The target was a type III secretion system chaperone from a Candidatus Competibacteraceae bacterium.

Target sequence: MSDIEQLQLTMKALGPILQPELISQHSATQWSILFDEDTLIELEYDPQLKQLSLCSALGSPAQDRLLSTLQASLVYNFLWKNTGGIVLALNAPDGELMQLYQLALDEYDTQLLCSVIANFAEKAATWRKLLAAGGINLDDAGVVPSDTLPLNPDTAIRV

Starting minibinder sequence: QIRILYMKDLDEEDRERVESVVEAVDEGNPEAIMALLADVMSRVQANADDPEESPRLRRLARRFFVIIFRFFFDEDLRRRLRRLLFRR

Predicted starting complex, target first:
């Protein structure tokens, strides 16, 4: 069974476990998972790198919080040890904030993919809520409030 | 070729509409895709204040968007549609 066929079976197996609204395959290497009404995850597999990429659009902050929100996003990226590899980016200068993650696949393990996708979706939903509330303000010292960032809660995960 | 790997239950009418969109994408029929999308978007607008129909129609429209998303190569159009359908 090819890598792509194994991924398709794995993606299908996620449905009953994660119970999203929809899982669709758009090509041999591209899938979408729609959770509830708000969170859409797009997945793409690179067979040369054996790497699965996840992305989700988070939205945009209020105009008066744009700079501080982008600064907080860059601080978030700097805290990579606490994001598990989740990265934030703009998709265009006037675009949306995007959540990105990349996973190297040696084995097509359904439990691993479920865990990764569930955590990615939870963090995306948290960022979407922050942006829908207008975005992020810096504190009085010009520092990002650490309690507001959707970091991995899991300082206890053993790597 | 598009495949639906998993979909939560829909009523029969909405399921048939989703299946029609899948068929239109598989045939490469842009006029059929746009007609189906225009119909659902018109229904969303017409029922925006209906507390039962508006959420149902928006869920249906989001599924249409996911299915047709890769059919459009224009990134600006895809971005605008995503913003329209996934905002409150």
């Amino acid at each position: 069974m090819s890598d792509i066929e194994q991924l398709q079976l794995t993606m299908k197996a996620l449905g009953p476990i994660l119970q999203p609204e929809l899982i669709s395959q758009h090509s041999a290497t591209q899938w979408s998972i729609l959770f509830d009404e708000d969170t859409l995850i797009e997945l793409e597999y690179d067979p040369q790198l054996k790497q699965l990429s996840l992305c989700s659009a988070l939205g945009s902050p209020a105009q008066d919080r744009l700079l501080s929100t982008l600064q907080a996003s860059l601080v978030y990226n700097f805290l990579w040890k606490n994001t598990g590899g989740i990265v934030l980016a703009l998709n265009a200068p006037d675009g949306e904030l995007m959540q990105l993650y990349q996973l190297a696949l040696d084995e097509y393990d359904t439990q691993l993919l479920c865990s990764v996708i569930a955590n990615f979706a939870e963090k995306a939903a948290t960022w979407r809520k922050l942006l829908a509330a207008g975005g992020i303000n810096l504190d009085d010292a010009g520092v990002v409030p650490s309690d507001t960032l959707p970091l991995n809660p899991d300082t206890a995960i053993r790597v | 070729q598009i495949r639906i790997l998993y979909m939560k239950d829909l009523d029969e009418e909405d399921r048939e509409r989703v299946e029609s969109v899948v068929e239109a994408v598989d045939e490469g029929n842009p006029e059929a895709i746009m007609a189906l999308l225009a119909d659902v978007m018109s229904r969303v607008q017409a029922n925006a204040d209906d507390p039962e129909e508006s959420p149902r129609l928006r869920r249906l429209a989001r599924r249409f968007f996911v299915i047709i998303f890769r059919f459009f190569f224009d990134e600006d159009l895809r971005r605008r549609l995503r913003r329209l359908l996934f905002r409150r």

All structures and effects on binding were predictions from computer-built interfaces, not measurements.

The first mutant changed the binder's arginine 88 to glutamine and ranked far worse than the starting design. Arg88 had only grazed target Glu37, yet the mutant could not be placed reliably on the target. Losing a positive charge beside an acidic loop may have mattered, but so faint a contact hardly explained the result.

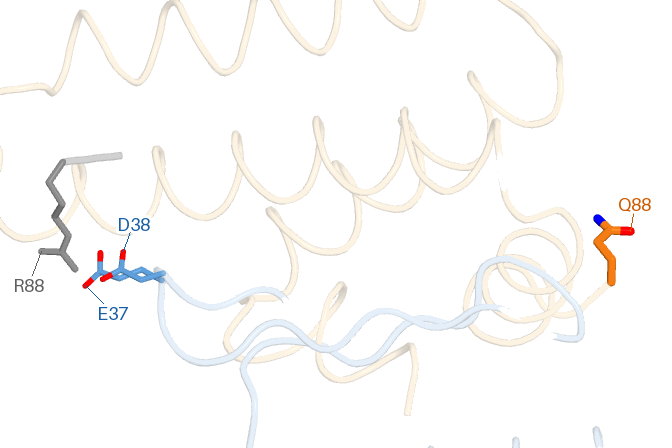
Arginine 88 to glutamine, overlaid on the earlier pose near Glu37 and Asp38, with the old side chain gray, the new one orange and target residues blue. Each close-up shows one of several predicted models, with close polar atoms joined by dashes; the discussion ignores those that don't recur across predictions.

Changing isoleucine 4 to leucine was predicted to destabilize the complex greatly. Ile4, in the binder's strand, had rested against target Leu22, and no dependable pose emerged without it. Isoleucine branches at its beta carbon and favors strands, so shape may have counted as much as hydrophobicity.

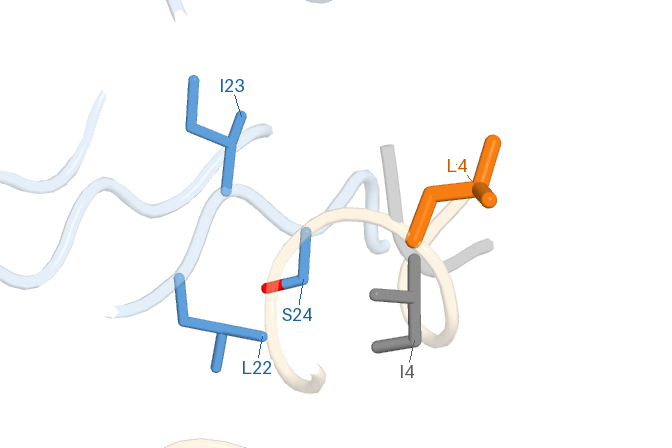
Isoleucine 4 to leucine, overlaid on the earlier pose beside target Leu22, Ile23 and Ser24.

With arginine 87 changed to asparagine, predicted affinity decreased sharply. The mutant's placement was uncertain, and the marginal contacts of Arg87 with target Gly59 and Ser60 did not account for the loss.

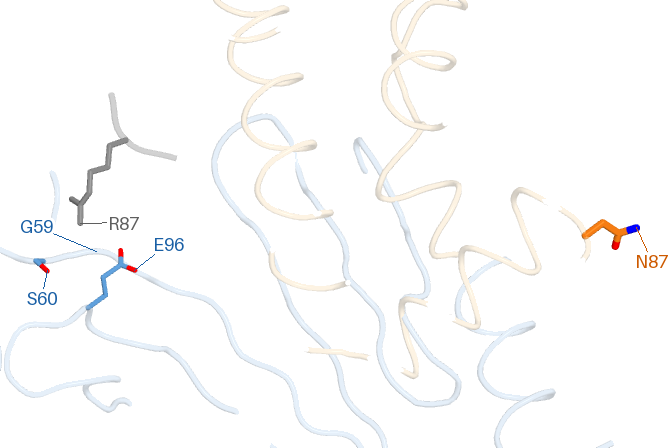
Arginine 87 to asparagine, overlaid on the earlier pose near target Gly59, Ser60 and Glu96.

The change of arginine 70 to proline was predicted to stabilize the complex, and this mutant became the incumbent. Arg70, in the binder's third helix, had lain against target His26 and formed a salt bridge with Glu42. Proline kept only the His26 contact, so the bridge was evidently dispensable. Proline usually disrupts helices, but its compact ring may have suited this spot beside the histidine.

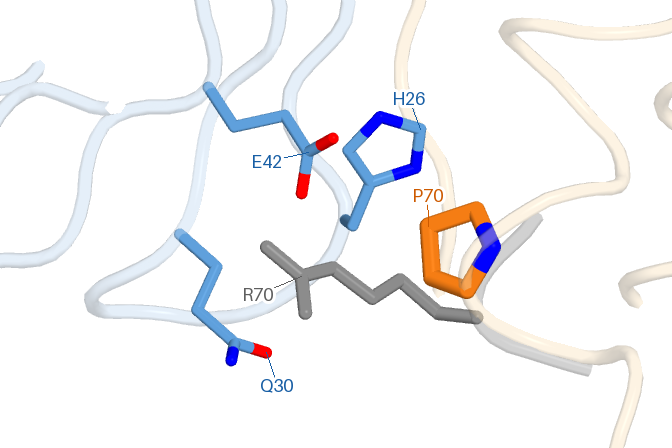
Arginine 70 to proline, with target His26, Gln30 and Glu42.

A mutant combining glutamine 1 to asparagine, isoleucine 67 to valine and phenylalanine 86 to leucine ranked worse than the incumbent. Positions 1 and 67 only skimmed the target near His26, before and after. Phe86 had nestled against target Leu34, Asp38 and Leu40, with its backbone hydrogen-bonded to Arg128, whereas leucine merely brushed Leu40. That loss was the likeliest cause, though it was not isolated.

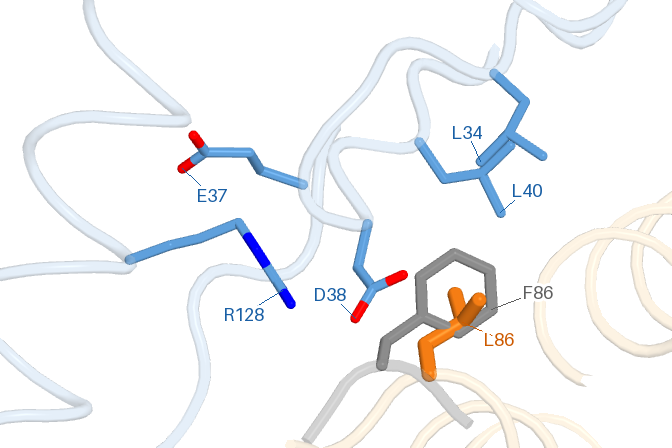
Phenylalanine 86 to leucine, with target Leu34, Glu37, Asp38, Leu40 and Arg128.

Changing arginine 63 to threonine, proline 70 to isoleucine and arginine 87 to valine made the design far less likely to bind, by the model. No reliable pose remained. Arg63 had lain against target Leu22 and Glu21 and paired with the latter's charge, a reach that threonine lacks. However, the proline beside target His26 and the peripheral Arg87 were lost too, so the blame could not be assigned.

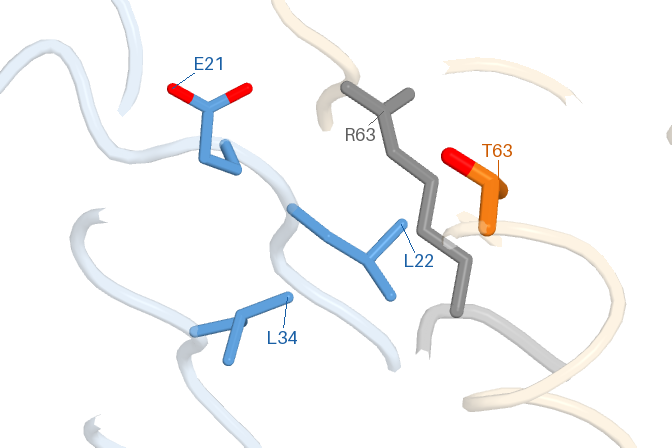
Arginine 63 to threonine, with target Glu21, Leu22 and Leu34.

Arginine 3 to threonine, together with arginine 62 to glutamate, was predicted to diminish binding. Position 3 kept its backbone hydrogen bond to target Gln25. Arg62 had contacted target Glu37 and hydrogen-bonded to its backbone, while glutamate instead brought a negative charge close to Asp38. Repulsion from this acidic loop was a plausible explanation.

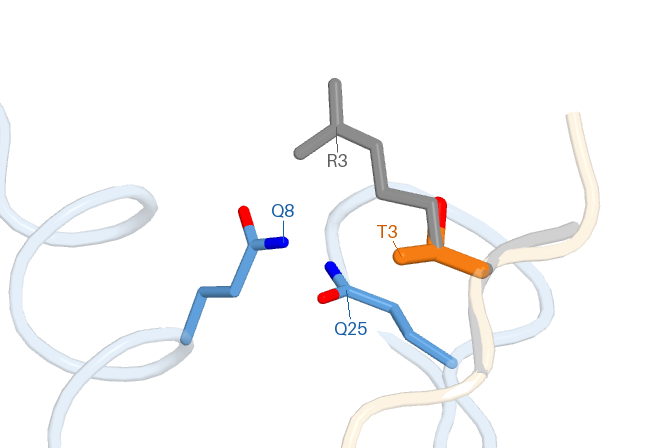
Arginine 3 to threonine, with target Gln8 and Gln25.

Predicted affinity decreased when arginine 79 was changed to lysine and phenylalanine 86 to tyrosine. Position 79 remained marginal, grazing target Glu96 instead of Ala92. Tyr86 retained the contact with target Asp38 but gave up Leu34, Leu40 and the backbone bond to Arg128. Its added hydroxyl may have fitted poorly against the leucines, although the lysine could also have contributed.

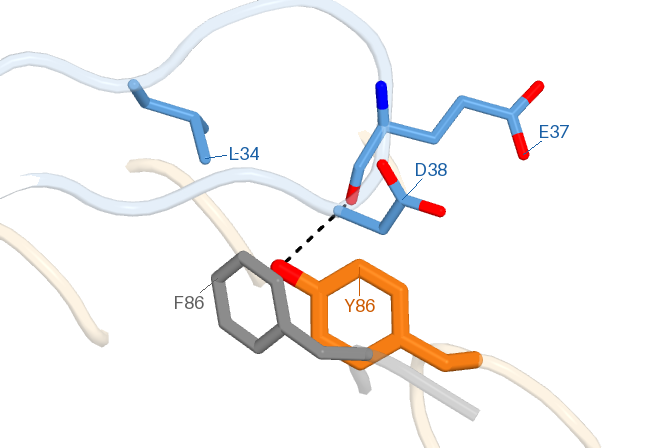
Phenylalanine 86 to tyrosine, with the old binder overlaid on the new pose beside target Leu34, Glu37 and Asp38.

The pair of arginine 3 to glutamate and tyrosine 6 to leucine was predicted to boost binding, and both changes were carried forward. The binder's strand kept its backbone hydrogen bonds from position 3 to target Gln25 and from position 6 to Ile23. Leu6 covered target Gly15, Pro20 and Ile23, leaving the contacts that tyrosine had also made with Pro16 and Gln19. Elsewhere, binder Arg62 gained a salt bridge to target Glu37. A smaller nonpolar side chain seemed sufficient at position 6, but neither change could be credited alone.

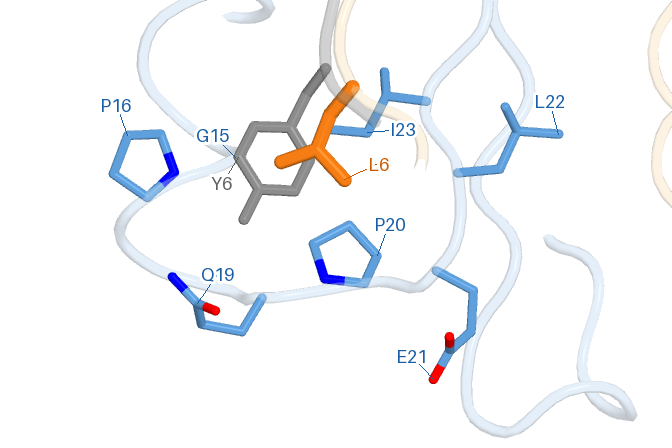
Tyrosine 6 to leucine, with target Gly15, Pro16 and Gln19 through Ile23.

Methionine 7 to tyrosine ranked far worse than this new incumbent. Met7 had leaned on target Leu22, whereas tyrosine only glanced off Glu21. The neighboring binder residues Leu6 and Lys8 lost their backbone bonds to target Ile23 and Glu21. A rigid ring was perhaps harder to accommodate along the paired strands than flexible methionine.

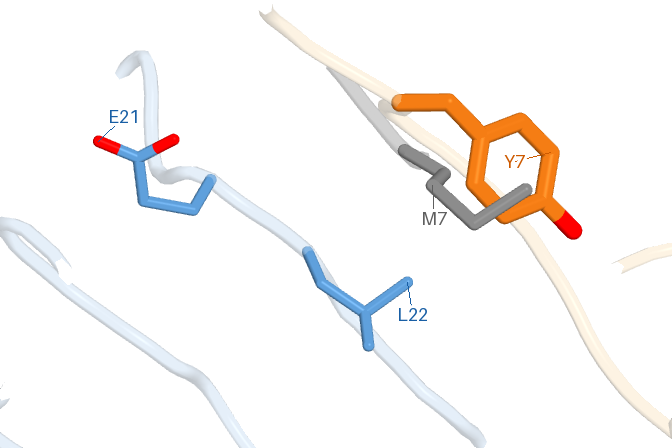
Methionine 7 to tyrosine, with target Glu21 and Leu22.

A mutant carrying arginine 59 to lysine, arginine 78 to valine and arginine 83 to phenylalanine was predicted to destabilize the complex severely. It had no trustworthy pose. Arg59 had rested on target Glu37, while Arg78 had been lightly in touch with Glu42, and Arg83 with the loop around Asp94 and Glu96. Removing two positive charges near these acidic residues may have hurt, but the changes were not separated.

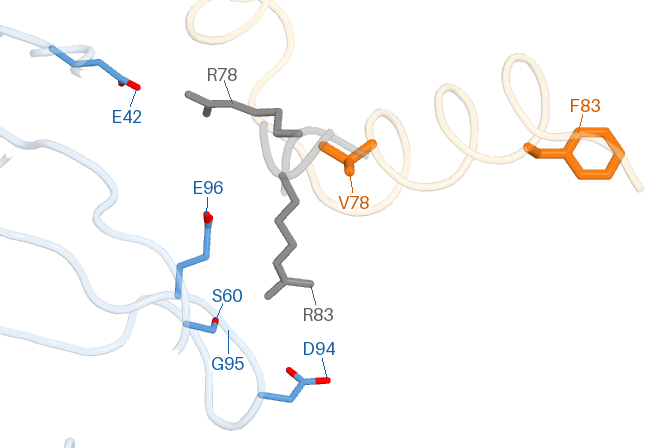
Arginine 83 to phenylalanine and arginine 78 to valine, overlaid on the earlier pose near target Glu42, Ser60, Asp94, Gly95 and Glu96.

After phenylalanine 71 was changed to asparagine, the design was much less likely to bind, by the model. Phe71 had sat against target His26, and the mutant could not be positioned with any certainty. A small polar amide probably could not replace the broad aromatic surface, either against the histidine or within the binder's own fold.

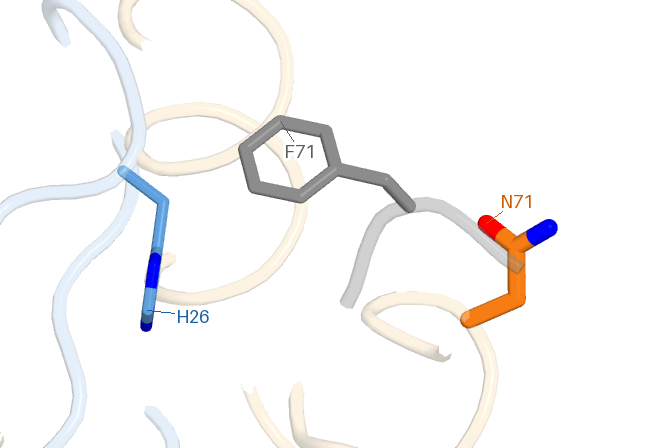
Phenylalanine 71 to asparagine, overlaid on the earlier pose beside target His26.

With isoleucine 2 changed to valine, phenylalanine 65 to alanine and isoleucine 67 to valine, predicted affinity increased, making this mutant the incumbent. Val2 sat more loosely at target His26 than isoleucine had, and position 67 still just brushed that residue. Ala65 gave up the contact with target Leu40, which binder Phe69 took over. Trimming these side chains may have let the helix settle differently, though the contacts did not clearly explain the gain.

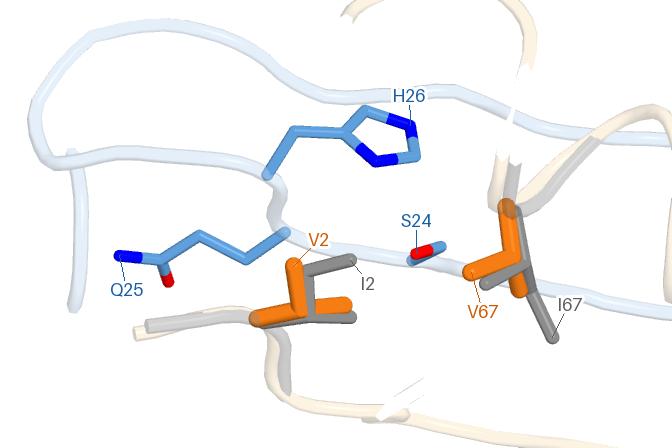
Isoleucine 2 to valine and isoleucine 67 to valine, with target Ser24, Gln25 and His26.

Combining leucine 5 to threonine, methionine 7 to tyrosine and valine 66 to alanine was predicted to diminish binding greatly. Thr5 kept the backbone bond to target Ile23 but lost leucine's packing against Lys12, Ile23 and Gln25. Tyr7 reached target Gly15 and Pro20, which binder Leu6 vacated, suggesting that the strand had slipped out of register. Ala66 kept valine's contact with target Leu22 and gained a backbone bond to Ser32, but no longer reached Leu40.

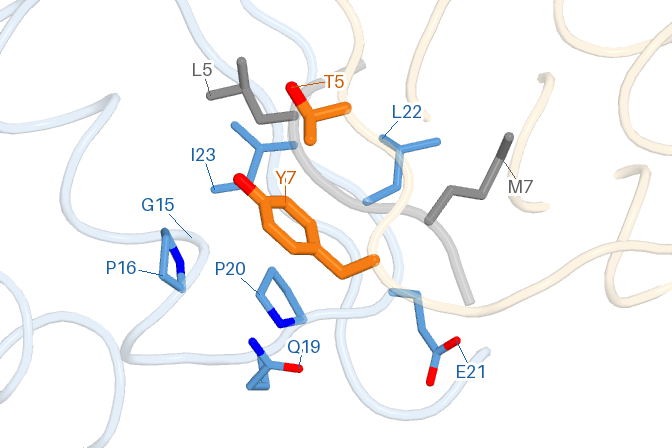
Methionine 7 to tyrosine and leucine 5 to threonine, with the old binder overlaid on the new pose beside target Gly15, Pro16 and Gln19 through Ile23.

Leucine 10 to isoleucine, paired with valine 66 to alanine, ranked far worse than the incumbent. Neither residue at position 10 touched the target consistently. Ala66 formed backbone hydrogen bonds to target His26 and Ser32 but lost valine's hold on both Leu22 and Leu40, and binder Ile4 also left Leu22. The lost hydrophobic packing was the more probable cause, although position 10 might have affected the binder's fold.

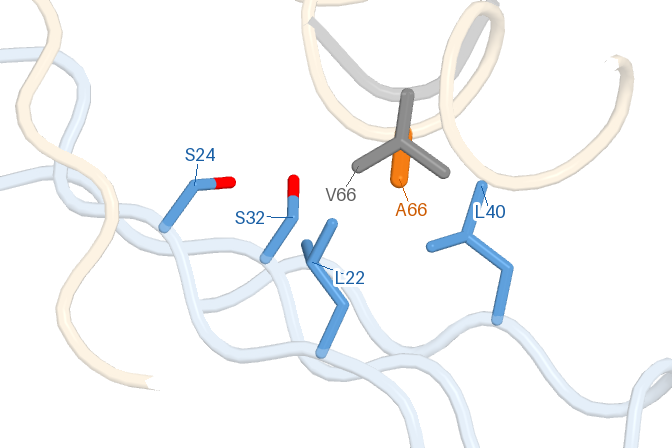
Valine 66 to alanine, with target Leu22, Ser24, Ser32 and Leu40.

Changing methionine 7 to tyrosine along with arginine 87 to asparagine was predicted to destabilize the complex. Here Tyr7 preserved the contact with target Leu22, but binder Ile4 shifted from Leu22 to Ser24, again suggesting that the ring disturbed the strand. Asn87 hydrogen-bonded to target Arg128, which arginine had only grazed. The penalty was milder than either change had incurred alone in earlier designs, a difference the contacts did not fully explain.

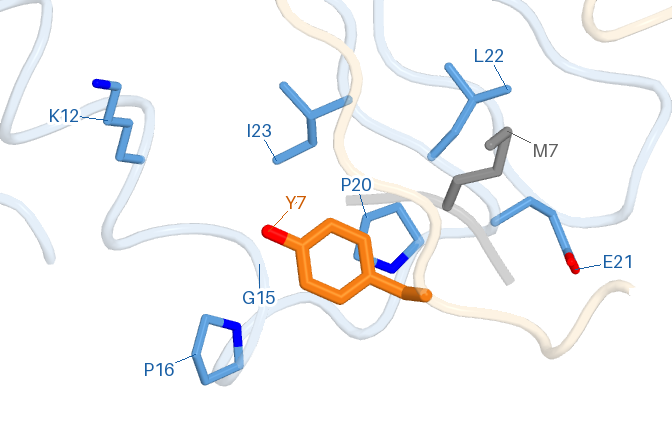
Methionine 7 to tyrosine, with target Lys12, Gly15, Pro16 and Pro20 through Ile23.

Predicted affinity decreased steeply with arginine 63 changed to glutamine and valine 66 to alanine. Gln63 stayed against target Leu22 but could not keep arginine's salt bridge, which in the incumbent ran to Glu37. Ala66 again traded target Leu22 and Leu40 for backbone bonds to His26 and Ser32. Every mutant containing this alanine had ranked far worse, which implicated it, though it was never tried alone.

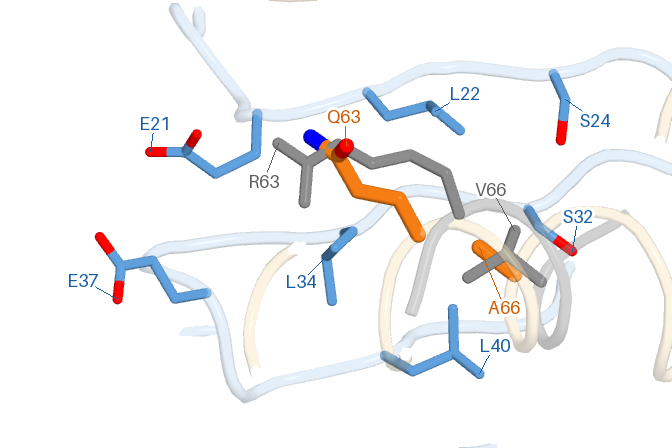
Valine 66 to alanine and arginine 63 to glutamine, with target Glu21, Leu22, Ser24, Ser32, Leu34, Glu37 and Leu40.

The best design therefore carried six changes: isoleucine 2 to valine, arginine 3 to glutamate, tyrosine 6 to leucine, phenylalanine 65 to alanine, isoleucine 67 to valine and arginine 70 to proline. It ranked far better than the start, and its interface was modeled with confidence.

Final sequence: QVEILLMKDLDEEDRERVESVVEAVDEGNPEAIMALLADVMSRVQANADDPEESPRLRRLARRFAVVIFPFFFDEDLRRRLRRLLFRR

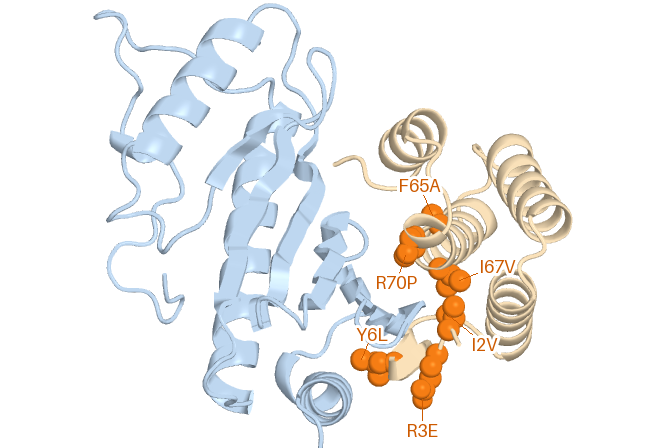
The final complex, with the target pale blue, the binder pale orange and side chains that differ from the start as orange spheres.

Overall, the predictions favored a binder whose residues 3 to 8 paired as a strand with target Glu21 through Gln25. Position 3 contributed through its backbone, while Ile4 and Met7 covered target Leu22 and Leu5 and Leu6 covered Ile23. Beyond the strand, the favored side chains were nonpolar ones: binder Val66 against target Leu22 and Leu40, Phe69 against Leu40, Phe86 against Leu34, and Pro70 and Phe71 by His26. Arginines suited the target's acidic surroundings, with binder positions 59, 62 and 63 facing Glu37, position 88 facing Asp38, and positions 79 and 82 facing Glu96.

The clearest changes to avoid, each predicted to be costly on its own, were leucine at binder position 4, tyrosine at 7, asparagine at 71 or 87, and glutamine at 88. Combined mutants also argued, less directly, against alanine at 66, glutamate at 62, and replacing Arg63 or Phe86. Smaller side chains at positions 2, 6, 65, 67 and 70 were compatible with better predicted binding, in designs that kept the strand pairing and the cover over target Leu22.